The target is an IrrE N-terminal-like domain-containing protein from Bifidobacterium, possibly a single domain of it: MILIDHKAYGRGGTLPGRIMPVNGRMSYDQMLQALDHTDVHVTEDVIRDEHLTGVYDEDLKTILIDSRMTNVQKRCTLVHELVHWKHGDQGCSSWLGQHEENRAQQETALLLISPDAYRRAEHECDADPYSMACQLDVTMFVLNTYQRMLHNGLCGCS

The starting design is a 94-residue minibinder: MNLSGVDKETLRRLISKLSEMNDSASQDPEKFLEIIDEIEEIAEEEDDELSEKVLKAIRRFRESGGEGDRASMKRVRTRLIQLIFPIYVQSQLQ

The two are predicted to dock like this:
């Protein structure tokens, strides 16, 4: 198994003084408590859109989370928006916006899934993806992202 | 979708003022209170549910003596963001 280089993914464009204040061992509520000492605000409300579960606005340093989601979904979405906060990402529909979104997906997976936790889940769950996502306390989307990163690292493709 | 029928320009103006609170100068209590006055003025121009809630939040802030209390300033800022930002986001998704 080729290890994902977690160090390489943490080096892109971080703003001074913005250190990720949460980790993959925290529940959603623990993450909200950890944000009390940061300049980022989290709000919850219904987001009436087929594709959006969360929004980050850099000018307000504010995250909106769809209130209808489960705690697992909220946990994953919150980390995703916090990656945008860490990098100071501005919303845009350009090619750069796709790069920032792809980076956020990858950094989210790496924060929420450690290599040791993944290996234990794979062994204990007989590699059943749904069981693995439940054990890792992540959405299938986050697990799939992590698995794609492993596959790409094994092939050496980018 | 607008919760109370406030127009997009009013939302844009409110968001702009909330952004000014989040700049480095937002640590200046005098500037903070000036921005509160401006938000109040914007909300007073409208007769909708959001504007009523914004004005109520500002009134409570002042009646509690919050103008001399940084914790109260943080709480009213948080309340205003919670009232305005979700409606603003929804208005951008049309």
């Amino acid at each position: 198994m080729i290890l994902i280089d977690h160090k390489a993914y943490g080096r892109g464009g971080t703003l001074p003084g913005r250190i990720m204040p949460v980790n993959g061992r925290m529940s959603y509520d623990q993450m909200l408590q950890a944000l009390d000492h940061t300049d980022v605000h989290v709000t919850e409300d219904v987001i009436r859109d087929e594709h959006l579960t969360g929004v980050y606005d850099e000018d307000l340093k504010t995250i909106l989370i769809d209130s209808r989601m489960t705690n697992v979904q909220k946990r994953c979405t919150l980390v995703h928006e916090l990656v945008h906060w860490k990098h100071g990402d501005q919303g845009c529909s350009s090619w750069l916006g796709q790069h920032e979104e792809n980076r956020a997906q990858q950094e989210t997976a790496l924060l929420l899934i450690s290599p040791d936790a993944y290996r234990r889940a794979e062994h204990e769950c007989d590699a059943d993806p749904y069981s693995m996502a439940c054990q890792l306390d992540v959405t299938m989307f986050v697990l799939n992202t992590y698995q794609r990163m492993l596959h790409n690292g094994l092939c050496g493709c980018s | 979708m607008n919760l109370s029928g406030v127009d997009k320009e009013t939302l844009r103006r409110l968001i702009s003022k909330l952004s000014e609170m989040n700049d480095s100068a937002s640590q200046d209590p005098e500037k903070f209170l000036e921005i509160i006055d401006e938000i109040e003025e914007i909300a007073e121009e409208e007769d909708d549910e959001l504007s009523e809630k914004v004005l109520k939040a500002i009134r409570r802030f002042r009646e509690s003596g919050g103008e001399g209390d940084r914790a109260s300033m943080k709480r009213v800022r948080t309340r205003l963001i919670q009232l305005i930002f979700p409606i603003y986001v929804q208005s951008q998704l049309q």

The site spans the target's strand residues His41, Thr43, Asp45, Val55, Asp57, Lys61, Thr62 and Leu64, with nearby loops and helical Asp36. Binder helix 4 supplies most of the starting interface, while helix 1 meets the target's Asp59–Leu60 loop. All structures and binding effects here come from computation, with no measurement behind them. The baseline is the best design so far, and every change is to the binder.

## Trial 1

With I81V, F85I and L93K, the design ranks far lower. Originally, Ile81 rests on target Thr62, Phe85 on Asp57, Leu60, Thr62 and Leu64, and Leu93 on Leu52. The variant has no reliable placement, so lost helix 4 packing is only a possible explanation.

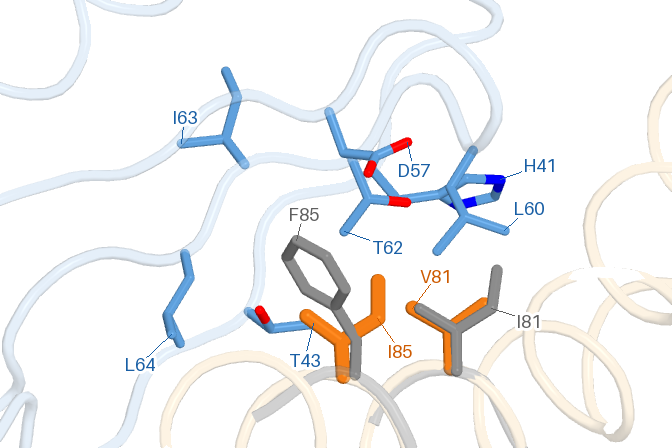
F85I and I81V, overlaid on the earlier pose near target Leu60, Thr62 and Leu64, with old side chains gray, new ones orange and target residues blue. Each close-up shows one of several predicted models, with close polar atoms joined by dashes; the text counts only contacts that most of the models share.

## Trial 2

N22Q leaves the ranking about level. In helix 1, Asn22 hydrogen-bonds to the backbone of target Leu60, whereas the longer glutamine finds no lasting partner. That bond appears dispensable.

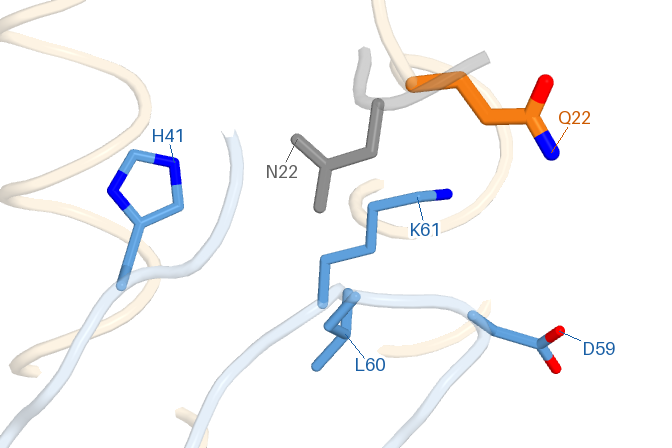
N22Q beside target Asp59, Leu60 and Lys61.

## Trial 3

P86Y and V89T together rank far lower. Pro86 lies against target Asp45 and Leu64, and Val89 against Val55 and Leu64. Added bulk or a hydroxyl may disturb this largely nonpolar patch, but the variant's pose is too uncertain to tell.

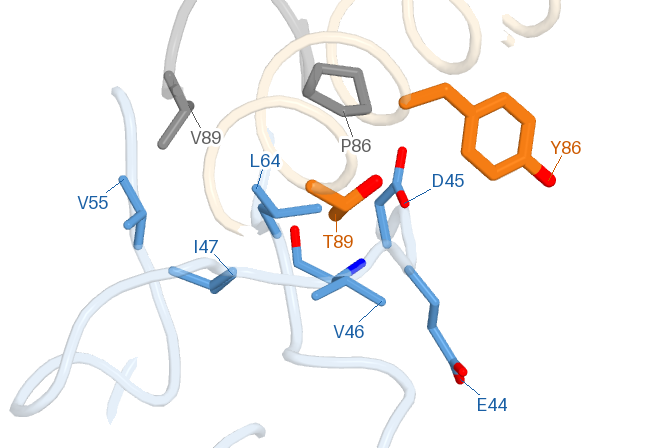
P86Y and V89T, overlaid on the earlier pose near target Asp45, Val55 and Leu64.

## Trial 4

Combining L18E with L93V puts the design far lower. Glu18, like the leucine, only grazes target Leu60, while Val93 trades Leu52 for Asp49. Binder Gln82 gains a hydrogen bond to the Glu44 backbone. A carboxylate near an acidic target loop may be costly, though neither change is isolated.

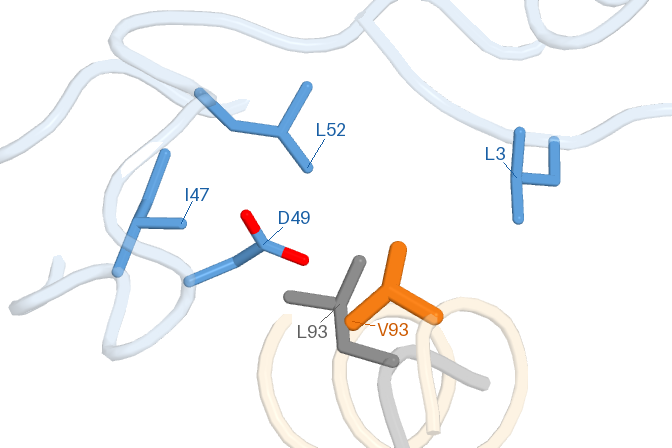
L93V near target Ile47, Asp49 and Leu52.

## Trial 5

R77S ranks higher and becomes the baseline. Arg77 in helix 4 only brushes target His41, and serine makes no persistent contact. Binder Gln82 gains a hydrogen bond to the Glu44 backbone. Removing a long side chain may let the helix settle, although the same bond appears in trial 4 and cannot alone explain the gain.

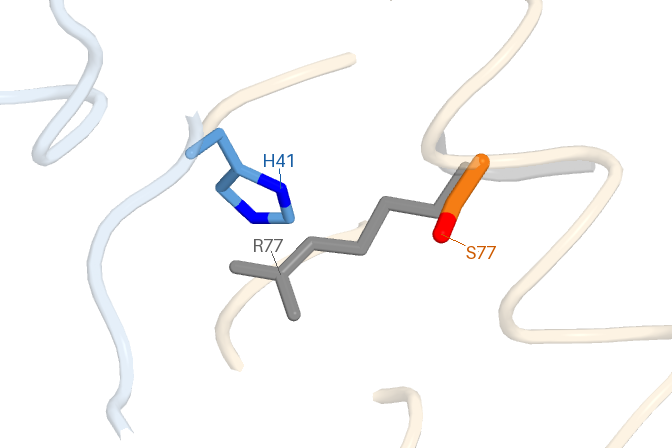
R77S beside target His41.

## Trial 6

The design ranks lower with Q90R. Gln90 lies against target Arg48 and hydrogen-bonds to its backbone; arginine instead forms a salt bridge with Asp45 and bonds to the Val46 backbone. The new charge pairing apparently does not make up for leaving Arg48.

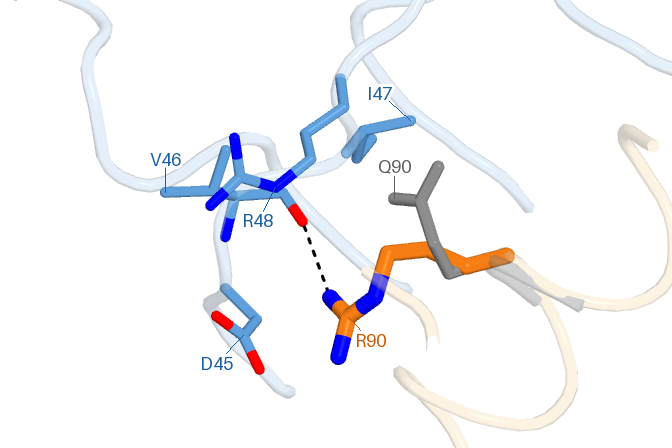
Q90R near target Asp45, Val46 and Arg48.

## Trial 7

K74M with T78I ranks lower. Methionine cannot keep Lys74's hydrogen bond to the target Asp36 backbone, while Ile78 leans on His41 more fully than threonine. Binder Ile81 moves from His41 to Thr62, and Gln82 loses Thr43 and Glu44. This part of helix 4 may need polar contacts more than added nonpolar surface.

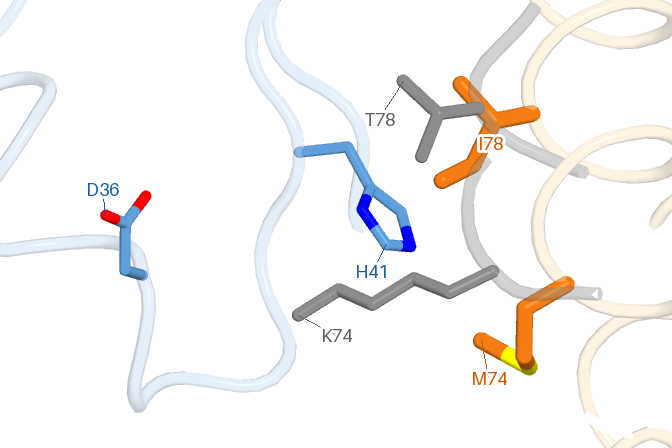
T78I and K74M near target His41 and Asp36.

## Trial 8

S19G, Q82L and P86K send the design far lower. Position 19 remains marginal to the interface. Leu82 still touches target Thr43 but loses the Glu44 backbone bond, and Lys86 hydrogen-bonds to Thr43 while giving up Leu64. Those losses could matter, as could a helix-destabilizing glycine.

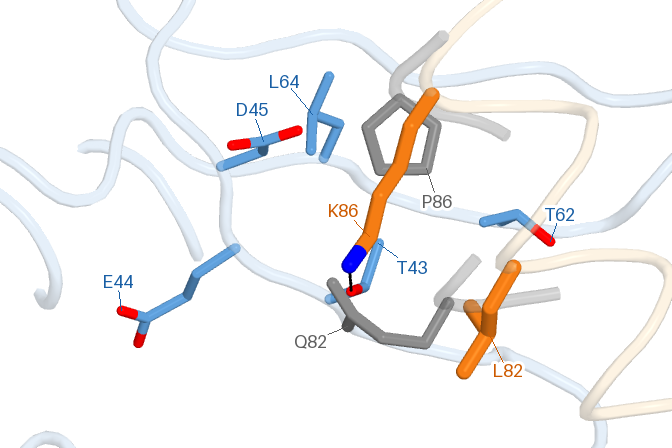
P86K and Q82L near target Thr43, Glu44, Asp45 and Leu64.

## Trial 9

A variant carrying S19T, F85Y and P86Y ranks far lower. No dependable pose emerges. In the baseline, Ser19 skims target Asp59 and Leu60, while Phe85 and Pro86 both cover Leu64. P86Y recurs from trial 3, making crowding there plausible but unproven.

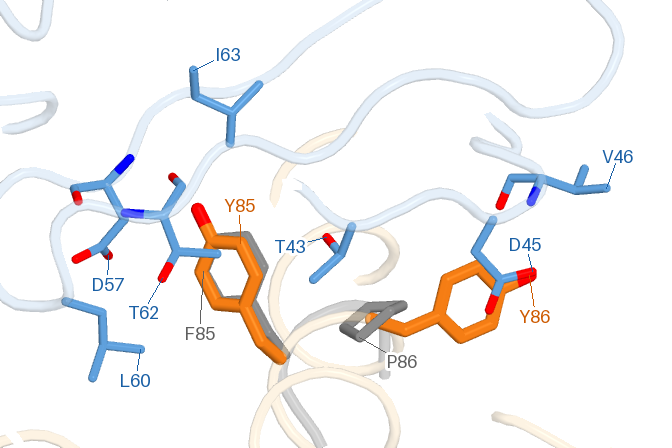
F85Y and P86Y, overlaid on the earlier pose near target Asp45, Asp57 and Thr62.

## Trial 10

M1L, L18V and I81S rank lower as a set. Position 1 loses its faint contact with target Arg48, Val18 settles against Leu60, and Ser81 keeps His41. New contacts appear, including a salt bridge from binder Asp23 to target Lys61. However, binder Gln82 and Gln90 lose their bonds to the Glu44 and Arg48 backbones, which may outweigh the additions.

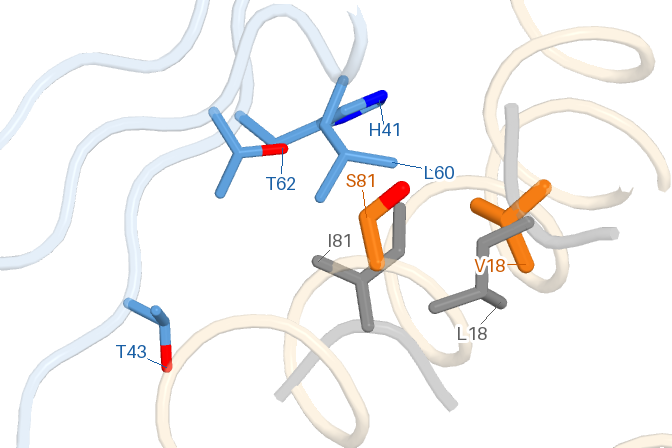
I81S and L18V near target His41, Leu60 and Thr62.

## Trial 11

M1S makes little difference to the ranking. The terminal methionine's glancing contact with target Arg48 disappears, as does binder Gln82's bond to Glu44. Neither seems essential.

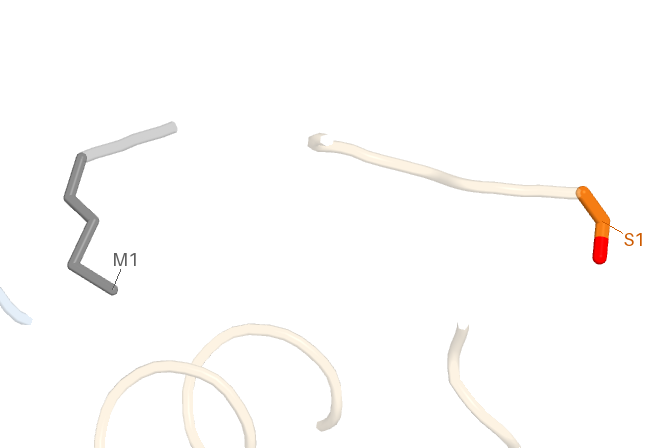
M1S, with the old binder overlaid on the new pose and no target residue close enough to draw.

## Trial 12

T78N and Q82S rank higher, and both are carried forward. Where Thr78 only skims target His41, Asn78 lies against it and forms a backbone hydrogen bond with it. Ser82 exchanges glutamine's Glu44 bond for hydrogen bonds to His41 and Thr43. The pose shifts, and binder Ile81 gains Thr62. Short polar side chains may seat helix 4 better along this strand, though the credit belongs to the pair.

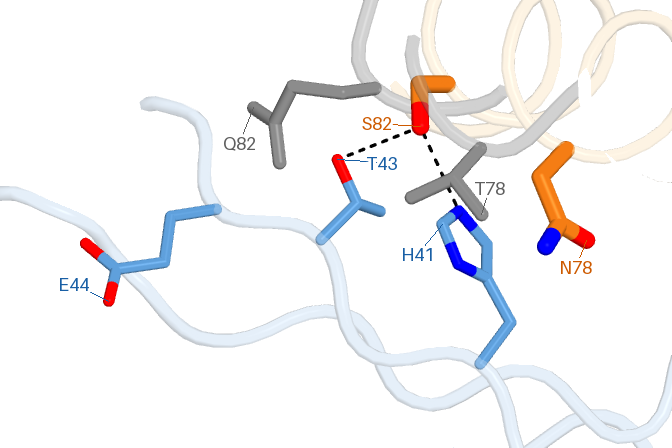
Q82S and T78N along target His41, Thr43 and Glu44.

## Trial 13

With N22T, I81K and Q90N, the design ranks higher and replaces the baseline. Thr22 swaps a hydrogen bond for packing against target Leu60 and Lys61. Lys81 keeps His41 but exchanges isoleucine's packing against Leu60 and Thr62 for a bond to the Leu60 backbone. Asn90 retains the Arg48 contacts and adds a bond to the Val46 backbone.

Elsewhere, binder Ile15 and Leu18 close onto Leu60, and Lys74 bonds to the Asp36 backbone. Better use of exposed target backbone may underlie the gain, but no change is tested alone.

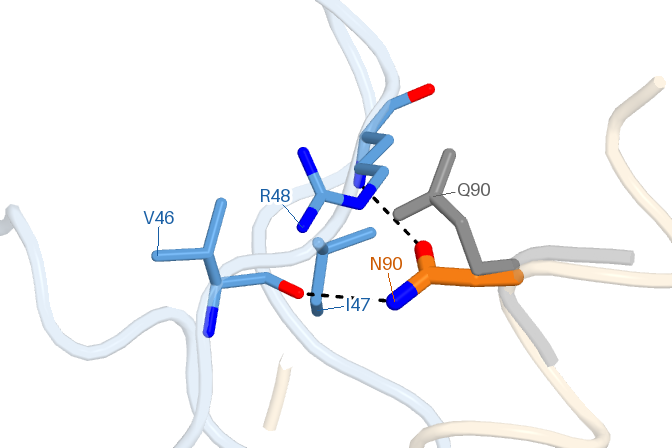
Q90N beside target Val46, Ile47 and Arg48.

## Trial 14

F85L with L93K ranks about the same. Leu85 keeps target Asp57, Leu60 and Thr62 but falls short of Leu64, and Lys93 leaves Leu52. Binder Lys81 gains packing against Leu60. Both losses are tolerated here, suggesting that L93K alone may not account for trial 1.

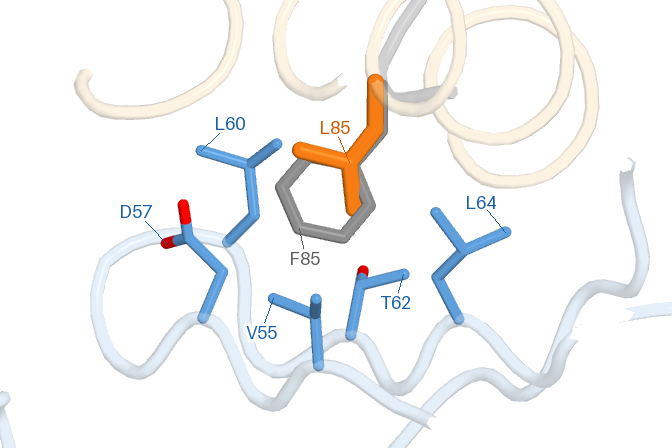
F85L among target Asp57, Leu60, Thr62 and Leu64.

## Trial 15

The ranking holds steady with Y88W. Neither aromatic side chain makes lasting contact with the target from this helix 4 position, consistent with the neutral result.

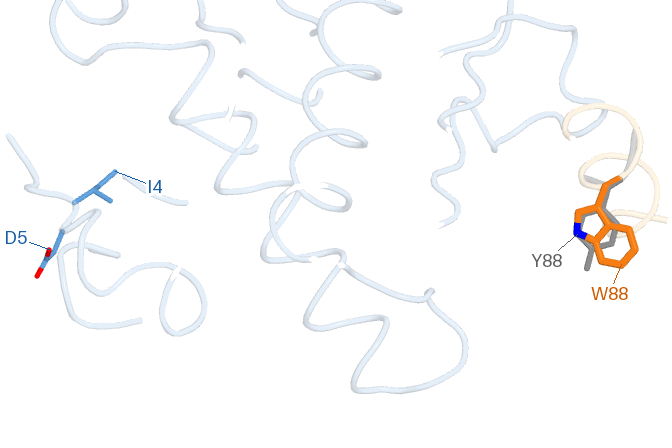
Y88W near target Ile4 and Asp5.

## Trial 16

F85L, Y88Q and L93A rank far lower. Leu85 again misses target Leu64, Gln88 grazes Asp57, and Ala93 leaves Leu52. The pose shifts, with binder Ile15 losing Leu60 and Lys74 losing the Asp36 and Thr38 backbones. Comparison with trial 14 points toward Y88Q, alanine at 93, or their combination with F85L. An aromatic residue at 88 might support the binder's own structure.

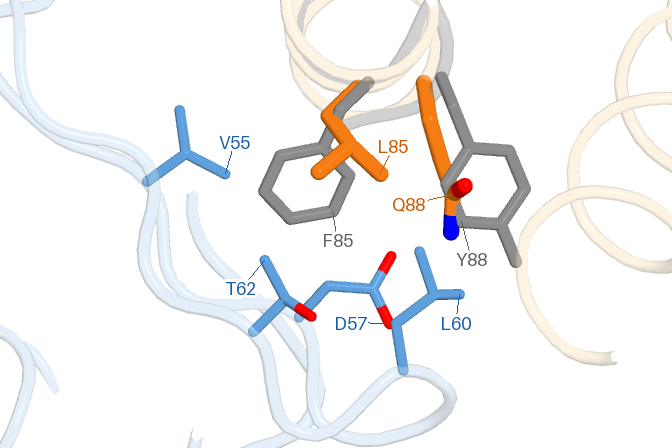
F85L and Y88Q near target Asp57, Leu60 and Thr62, with the old binder overlaid on the new pose.

## Trial 17

L93F ranks level with the baseline. Phenylalanine keeps target Leu52 and spreads onto Ile47, Arg48 and Asp49. The contacts do not explain why broader coverage brings no gain.

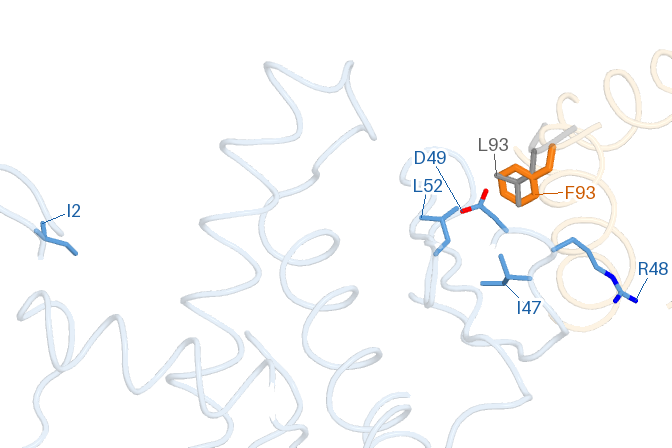
L93F near target Ile47, Arg48, Asp49 and Leu52.

## Trial 18

M1S, now on the newer baseline, again ranks about the same. Serine drops methionine's slight contact with target Arg48, supporting a peripheral role for this loop position.

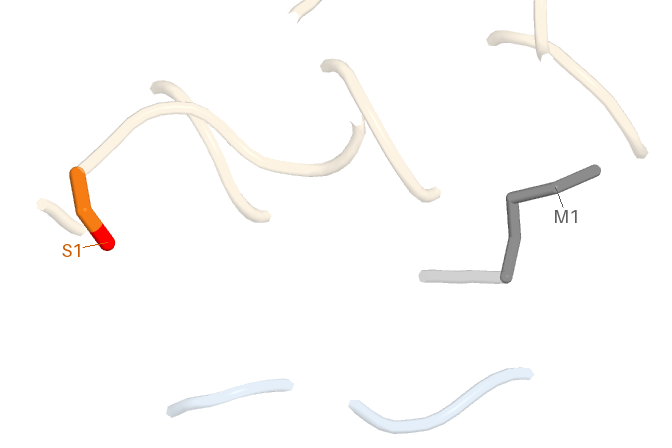
M1S, with the old binder overlaid on the new pose and no target residue within drawing range.

## Final design and target preferences

The best design comes from trial 13 and carries N22T, R77S, T78N, I81K, Q82S and Q90N: MNLSGVDKETLRRLISKLSEMTDSASQDPEKFLEIIDEIEEIAEEEDDELSEKVLKAIRRFRESGGEGDRASMKRVSNRLKSLIFPIYVNSQLQ

It ranks far higher than the start, and its interface is predicted with confidence.

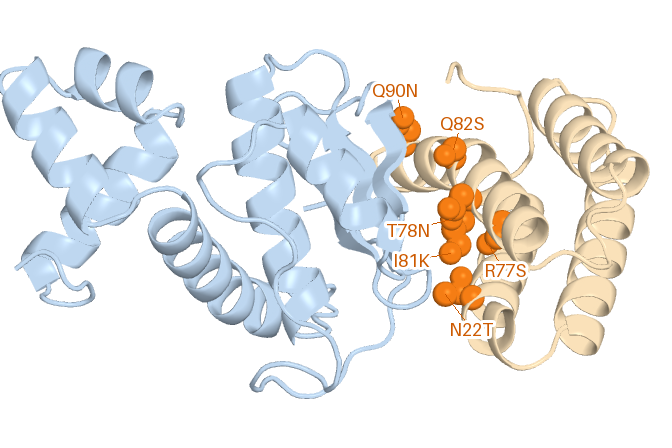
The final complex, with the target pale blue, the binder pale orange and side chains that differ from the start as orange spheres.

The predictions favor a nonpolar center on helix 4, with Phe85, Pro86 and Val89 covering target Leu64 and its neighbors. Leucine is tolerated at 85 in one combination. From helix 1, Ile15, Leu18 and Thr22 supply nonpolar surface for target Leu60.

Around this center, they favor hydrogen bonding, often to the target's backbone: binder Lys74 to Asp36 and Thr38, Lys81 to Leu60, and the short Asn90 to Val46 and Arg48. The target's His41–Thr43 strand suits small polar residues such as Asn78 and Ser82, with serine preferred to arginine nearby at 77. Binder position 1 tolerates serine, 88 tolerates tryptophan, and 93 accepts phenylalanine or, alongside F85L, lysine.

The predictions disfavor arginine at 90. They also argue against large residues at 86, nonpolar replacements at 74, 78 and 82, glutamate at 18 and loss of the ring at 88, although each of these is seen only alongside other changes.